Biochemist: The target is a 4Fe-4S ferredoxin-type domain-containing protein from unclassified Candidatus Riflebacteria, possibly just one domain: MHSRRYVNYRLGGGEWVPRFISSLDQKRCNQCCTCVQLCPASVFKRTVKGTVEPINRQDCIGCTVCERHCPAHAITCSAPAGEELPK

The binder is a nanobody, numbered sequentially along its chain, and starts as: DVQLVESGGGLVQPGGSLRLSCAASGDTSSIFAEGWYRQAPGKQRELVATIVRGGPIHYADSVKGRFTISRDNAKNTVYLQMNSLRPEDTAVYYCNAIDLDDDEPIYNYWGQGTLVTVSS

Folding the sequences together gives this model.
């Protein structure tokens, strides 16, 4: 058991451990922009060249919506290190 | 299983204020995040604000300092207080809730929308 556990909660009180945007594999990405449309914190942006990039990683809330809905499985979310609390 | 109903839209002069409400009904126990999106005519839907249970509040840059999202847990209702309204805030505003369950697909619930018109 870590002394610094960070968890989120559902409205009903159920705990959920956040996993934050770690990488987007440009080789796998098919530019569907699902992550751009679904991210509740606007982490992803489609560039003028049509690539999708996690421009605003600092705003990630750890919900894993992007990872779960990426049809090309290009997105990976990871747990934070655990030495610092998220801001 | 979740239904979202928006209210509070209307016509307001520039510089005015409106408060939007989003009442949730049904089993909301798995809802993780709630927010407001808006869609102006001829434009794509864009995020306005997000509130996460026990976590951060996020605002689009265009509304920071003017809009405030909040939640009344007892009423299962999310609010968007909109101050210093501008004509470019004119849009249909949609309430959104995200169901995040480890064993099931993520679901996005959407309301029907409420029209906000900012015009002199």
């Amino acid at each position: 058991m870590h002394s610094r556990r960070y968890v989120n909660y559902r409205l009903g009180g159920g705990e959920w451990v956040p996993r934050f945007i770690s990488s987007l594999d440009q080789k796998r990405c098919n530019q569907c922009c699902t992550c751009v449309q679904l991210c509740p914190a606007s982490v992803f942006k489609r560039t003028v060249k049509g690539t999708v990039e996690p421009i605003n990683r600092q705003d990630c809330i750890g919900c894993t919506v992007c990872e779960r809905h990426c049809p090309a499985h290009a997105i990976t979310c990871s747990a934070p290190a655990g030495e610092e609390l998220p801001k | 299983d979740v239904q979202l109903v928006e209210s509070g839209g209307g016509l307001v002069q520039p510089g005015g204020s409106l408060r939007l409400s989003c009442a949730a009904s049904g089993d909301t126990s798995s809802i993780f995040a709630e927010g407001w999106y808006r869609q102006a005519p001829g434009k794509q839907r864009e995020l306005v604000a997000t509130i996460v249970r026990g976590g951060p509040i996020h605002y689009a840059d265009s509304v920071k300092g003017r809009f405030t999202i909040s939640r009344d847990n007892a009423k299962n209702t999310v609010y968007l207080q909109m101050n210093s309204l501008r004509p470019e805030d004119t849009a249909v505003y949609y309430c959104n809730a995200i169901d995040l369950d480890d064993d099931e697909p993520i679901y996005n619930y959407w309301g029907q929308g409420t029209l906000v018109t900012v015009s002199s």

Where does it sit?

Structural biologist: On a largely loop-built site, including target residues N8 to G12, W16, P40, A41 and I61 to R68. All structures and changes in binding here are computed, with no measurement to confirm them. Each mutant is built on and compared with the best design so far, the reference.

Biochemist: What does V52L in CDR2 do?

Structural biologist: Predicted binding is stronger, making this the reference. Both side chains lie against target I61, but the longer leucine may fit that hydrophobic surface better. Elsewhere, binder F32, Y37 and Q44 gain contacts with target R10, L38 and Q37, respectively.

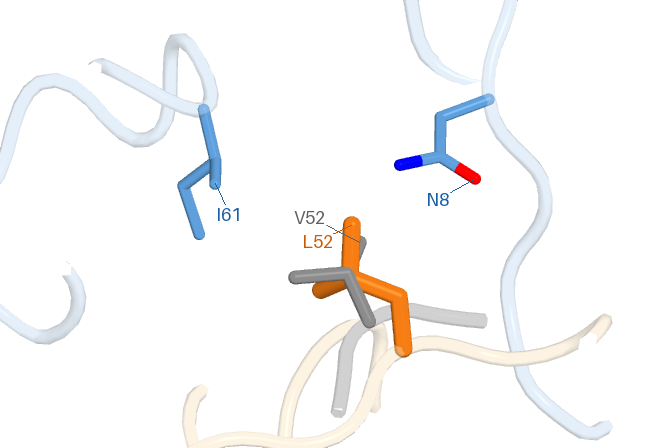
V52L beside target N8 and I61, with the old side chain gray, the new one orange and target residues blue. Throughout, dashed lines are the polar contacts of just the one model drawn; the text counts only contacts that most of the models share.

Biochemist: And F32Y in CDR1?

Structural biologist: It is predicted to bind worse. The phenylalanine nestles against target R10, W16 and C63. Tyrosine adds only a hydroxyl, but the mutant cannot be placed reliably, so the cause is unclear.

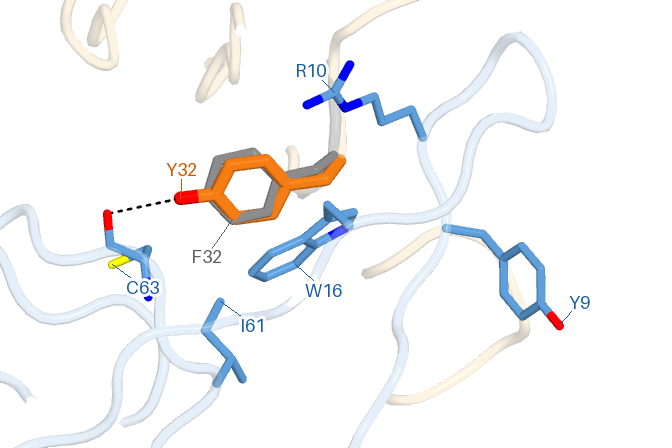
F32Y with target R10, W16 and C63.

Biochemist: What about H58K in CDR2?

Structural biologist: That comes out behind in the prediction. Histidine hydrogen-bonds to target S42 and the A41 backbone. A flexible lysine may not reproduce those bonds, though its position is uncertain.

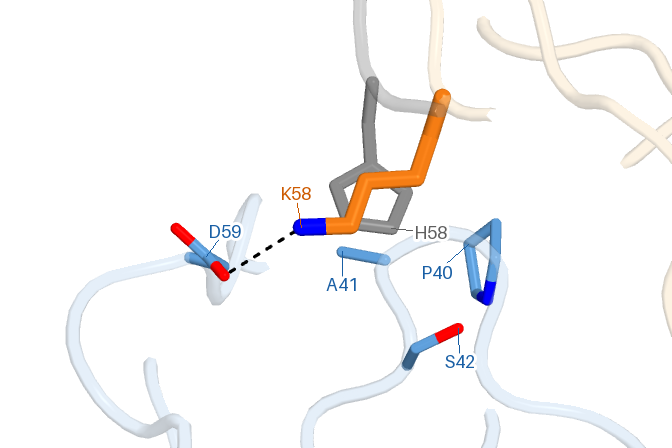
H58K near target A41, S42 and D59.

Biochemist: How does I98N in CDR3 fare?

Structural biologist: Predicted binding is far weaker. Isoleucine rests on target P40 and V65. No dependable arrangement emerges for the mutant, but a polar amide probably suits that nonpolar patch poorly.

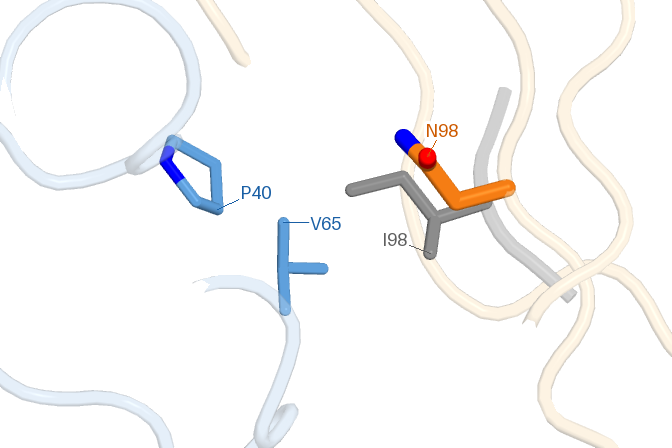
I98N beside target P40 and V65.

Biochemist: Suppose CDR1 takes T28F, S29Y and S30Y.

Structural biologist: The mutant is inferior by the score. In the reference, T28 grazes target L11, while S29 and S30 make backbone hydrogen bonds with target G12 and R10. Three rings might disturb this close approach, although the new geometry is unresolved.

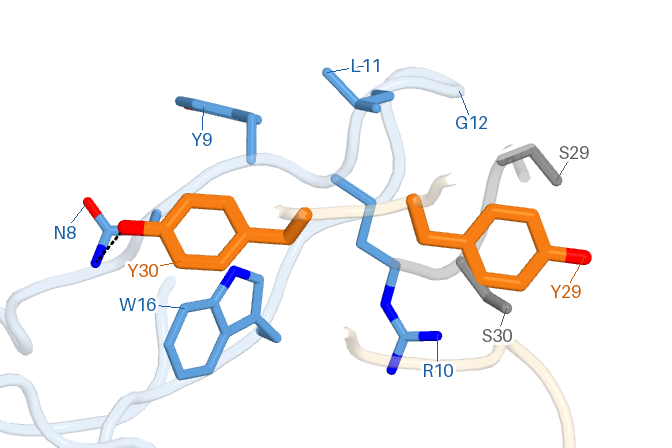
S29Y and S30Y near target R10, L11 and G12.

Biochemist: And N108H in CDR3?

Structural biologist: Predicted binding is about the same, so the reference stays. Asparagine only brushes target H69, whereas histidine leans on target V65. Framework Y37 loses its contact with target L38, perhaps offsetting that gain.

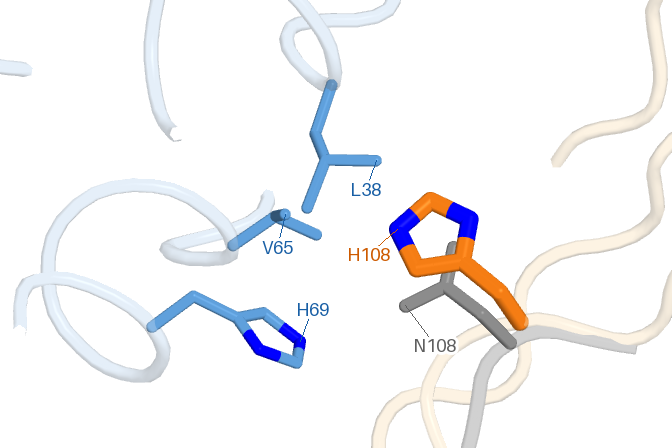
N108H with target L38, V65 and H69.

Biochemist: What about S29Y in CDR1 with E104D and I106W in CDR3?

Structural biologist: They are predicted to bind worse. S29 and E104 originally form backbone hydrogen bonds with target G12 and R68, and I106 covers target T64, V65, R68 and H69. Tryptophan may be too bulky there, but the mutant's placement is unreliable and no mutation is isolated.

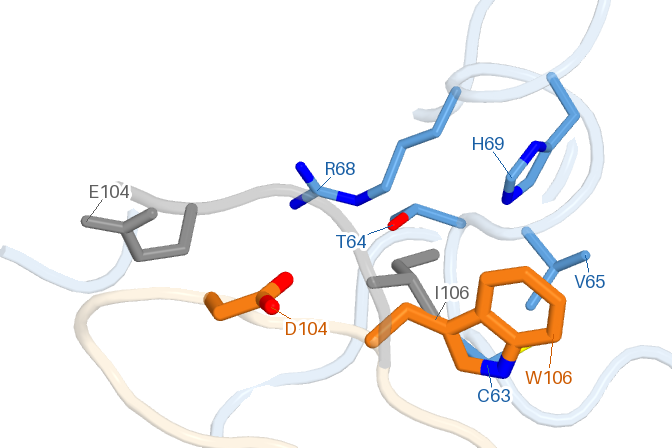
I106W and E104D near target T64, V65, R68 and H69.

Biochemist: How about I106P and N108F in CDR3?

Structural biologist: This pair comes out ahead in the prediction and becomes the reference. Proline keeps isoleucine's contacts with target V65 and R68, and a backbone hydrogen bond forms with target H69. Unlike asparagine, phenylalanine settles against target L38 and V65. Binder P105 also meets target R68, while I98 loses target V65. A stiffer loop and added hydrophobic cover could both contribute.

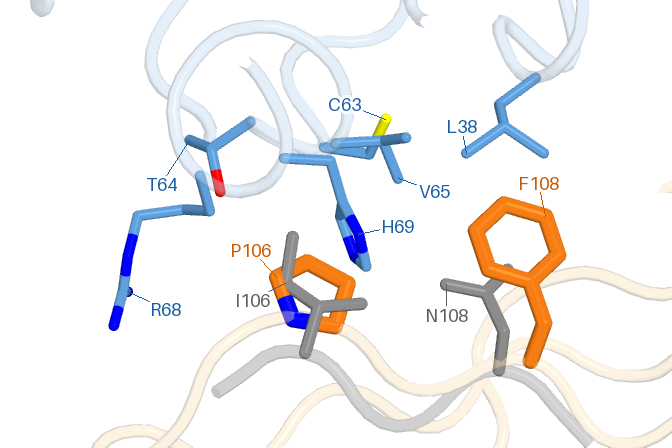
I106P and N108F with target L38, V65, R68 and H69.

Biochemist: What happens with S30N and F32Y in CDR1, plus R53S in CDR2?

Structural biologist: Predicted binding is stronger, and all three are kept. Position 30 still only skims target R10. Y32 retains phenylalanine's contacts with target W16 and C63, adds N8, R10 and I61, and hydrogen-bonds to N8 and the I61 backbone. S53 touches target R10 and L11, giving up arginine's Y9 contact and its bond to the R10 backbone. Binder I98 regains target V65, and P106 loses its hydrogen bond.

Since F32Y alone is unfavorable in an earlier reference, context seems to matter. Perhaps the smaller serine leaves tyrosine room.

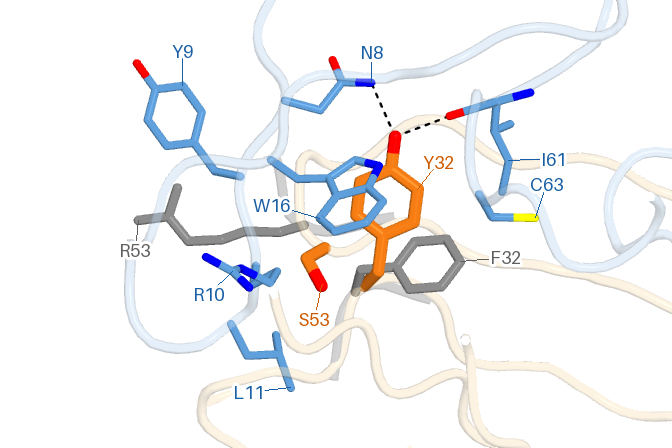
F32Y and R53S among target N8, R10, L11, W16 and I61.

Biochemist: And I98P in CDR3?

Structural biologist: It falls far behind in the prediction. Isoleucine's packing against target P40 and V65 is again at stake. The mutant has no trustworthy structure, but proline may shorten the reach or distort the backbone.

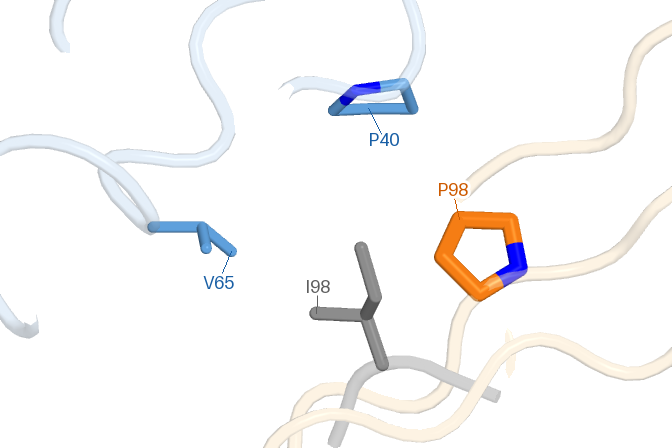
I98P beside target P40 and V65.

Biochemist: What of T28I in CDR1 with H58K in CDR2?

Structural biologist: That mutant is predicted to bind worse. Isoleucine engages target L11 more than threonine does. Lysine forms a salt bridge with target D59 but loses histidine's hydrogen bond to target S42. The new contacts apparently do not repay what is lost.

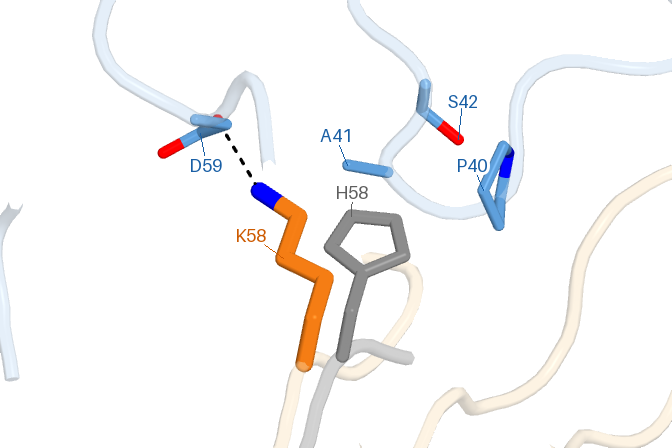
H58K with target A41, S42 and D59.

Biochemist: And N30Y in CDR1 with L52M and H58I in CDR2?

Structural biologist: It is about level by the score, so the reference stands. Position 30 still grazes target R10, and methionine replaces leucine against target I61. Isoleucine keeps the target A41 contact without bonding to S42, so that bond seems dispensable in this combination.

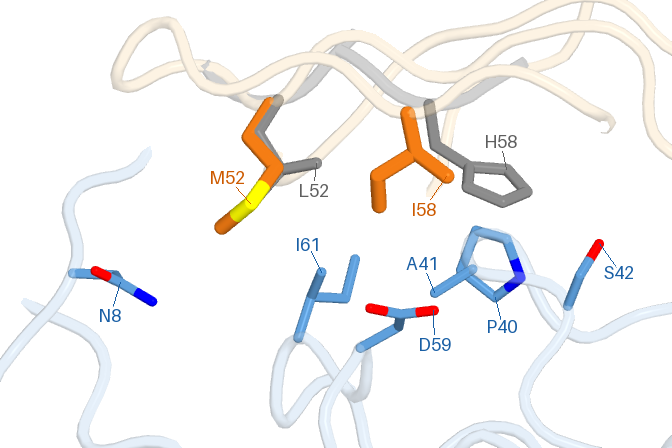
H58I and L52M near target A41, S42 and I61.

Biochemist: What about S29I in CDR1 with D101E and D103N in CDR3?

Structural biologist: This mutant is superior by the score and becomes the reference. Isoleucine preserves serine's backbone hydrogen bond with target G12 and adds packing there. Position 101 still just brushes target R10 and W16, and 103 makes no lasting contact either way. The packing may help, but so may the CDR3 mutations, which remove a negative charge.

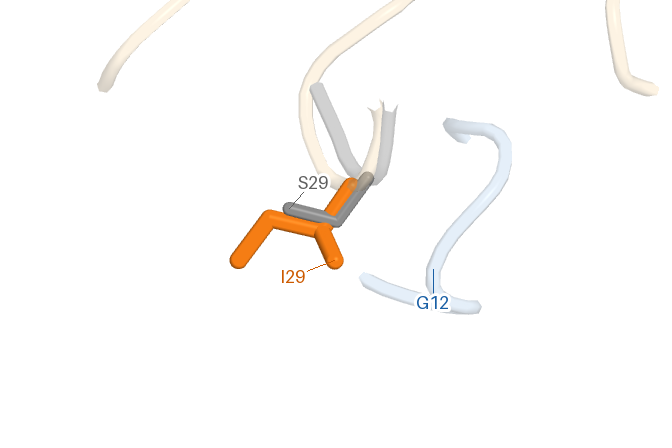
S29I beside target G12.

Biochemist: How do E34F in CDR1 and G54Y and H58S in CDR2 fare together?

Structural biologist: Predicted binding is much weaker. Where the old residues hardly reach, F34 meets target L11, and Y54 meets target Y9 and hydrogen-bonds to N8. But serine loses histidine's bonds to target A41 and S42, and binder Y32 loses target R10. Those losses, or strain from the new rings, may be responsible.

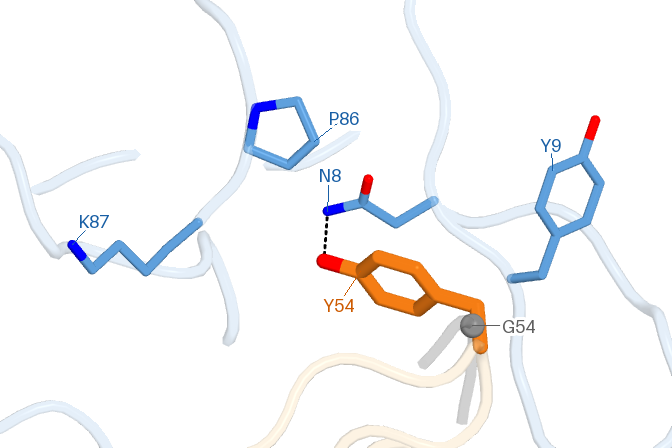
G54Y with target N8 and Y9.

Biochemist: Take T28V and N30L in CDR1 with P105K in CDR3.

Structural biologist: They come out far behind in the prediction. Position 28 stays marginal, and leucine trades asparagine's hydrogen bond to target R10 for a backbone one. Lysine, like proline, touches target R68, but brings a positive charge that probably repels it. Despite some new contacts elsewhere, binder D102 loses its salt bridge with target R10, and I98 and F108 lose some packing.

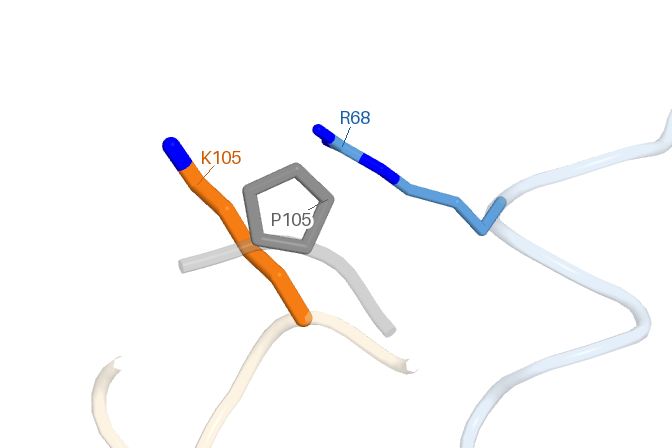
P105K beside target R68.

Biochemist: And I29S and E34N in CDR1 with P105Q in CDR3?

Structural biologist: The mutant is far inferior by the score. Serine keeps the backbone bond to target G12 but loses the packing, position 34 still skims target L11, and glutamine loosens proline's contact with target R68. Binder Y32 also exchanges its bonds to target N8 and I61 for one to the C63 backbone, suggesting a wider shift.

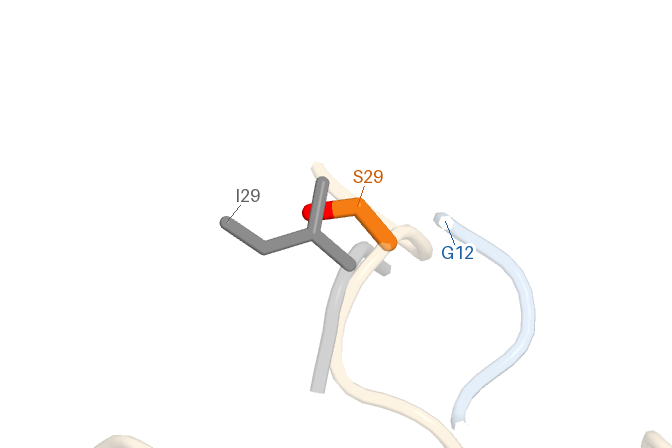
I29S beside target G12.

Biochemist: What about N30Q and A33Y in CDR1 with G54L in CDR2?

Structural biologist: It is predicted to bind far worse. Tyrosine reaches target P40, I61 and C63, and leucine reaches target Y9, where alanine and glycine make little contact. However, glutamine loses asparagine's bond to target R10, and binder I98 loses target P40, possibly displaced by the tyrosine.

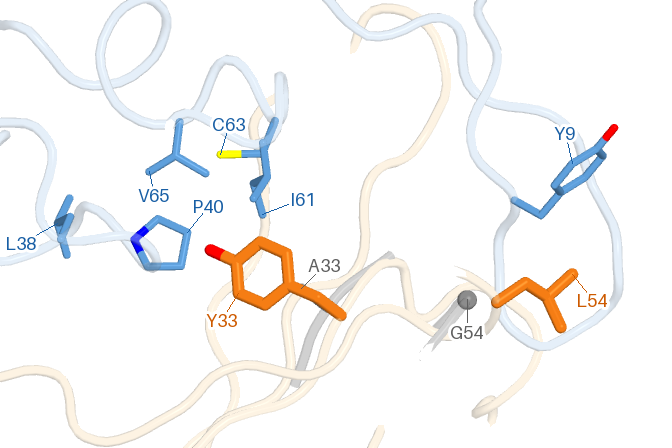
A33Y and G54L among target Y9, P40, I61 and C63.

Biochemist: Which design is best overall?

Structural biologist: The one carrying S29I, S30N, F32Y, V52L, R53S, D101E, D103N, I106P and N108F. It is predicted to bind far better than the start, with moderate confidence in the modelled interface: DVQLVESGGGLVQPGGSLRLSCAASGDTINIYAEGWYRQAPGKQRELVATILSGGPIHYADSVKGRFTISRDNAKNTVYLQMNSLRPEDTAVYYCNAIDLEDNEPPYFYWGQGTLVTVSS

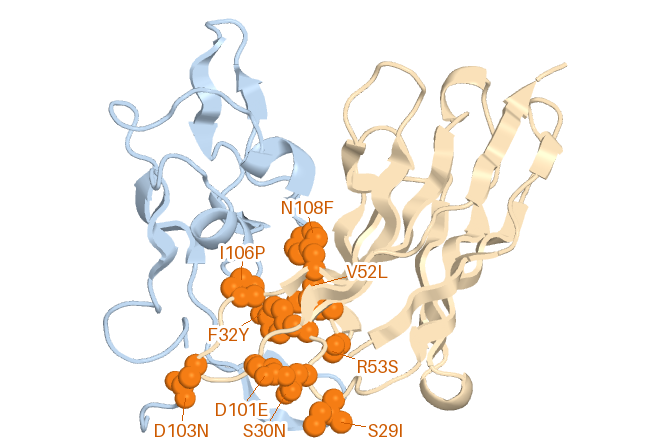
The final complex, with the target pale blue, the binder pale orange and side chains that differ from the start as orange spheres.

Biochemist: So what does this target want from a binder?

Structural biologist: The predictions favor fitted hydrophobic side chains: binder L52 on target I61, I98 on target P40 and V65, and P106 with F108 across target L38, V65 and R68. They favor polar anchors around these: CDR1 backbone bonds to target L11 and G12, binder N30 and D102 at target R10, and H58 at target A41 and S42. Binder Y32, bonding to target N8 and I61, is favored alongside N30 and S53.

They disfavor asparagine or proline at binder position 98 and lysine at 58. Judging only from combined mutations, they also argue against replacing P105, notably with a positive charge beside target R68, and against bulk at binder positions 33, 34 and 54, even when it adds contacts.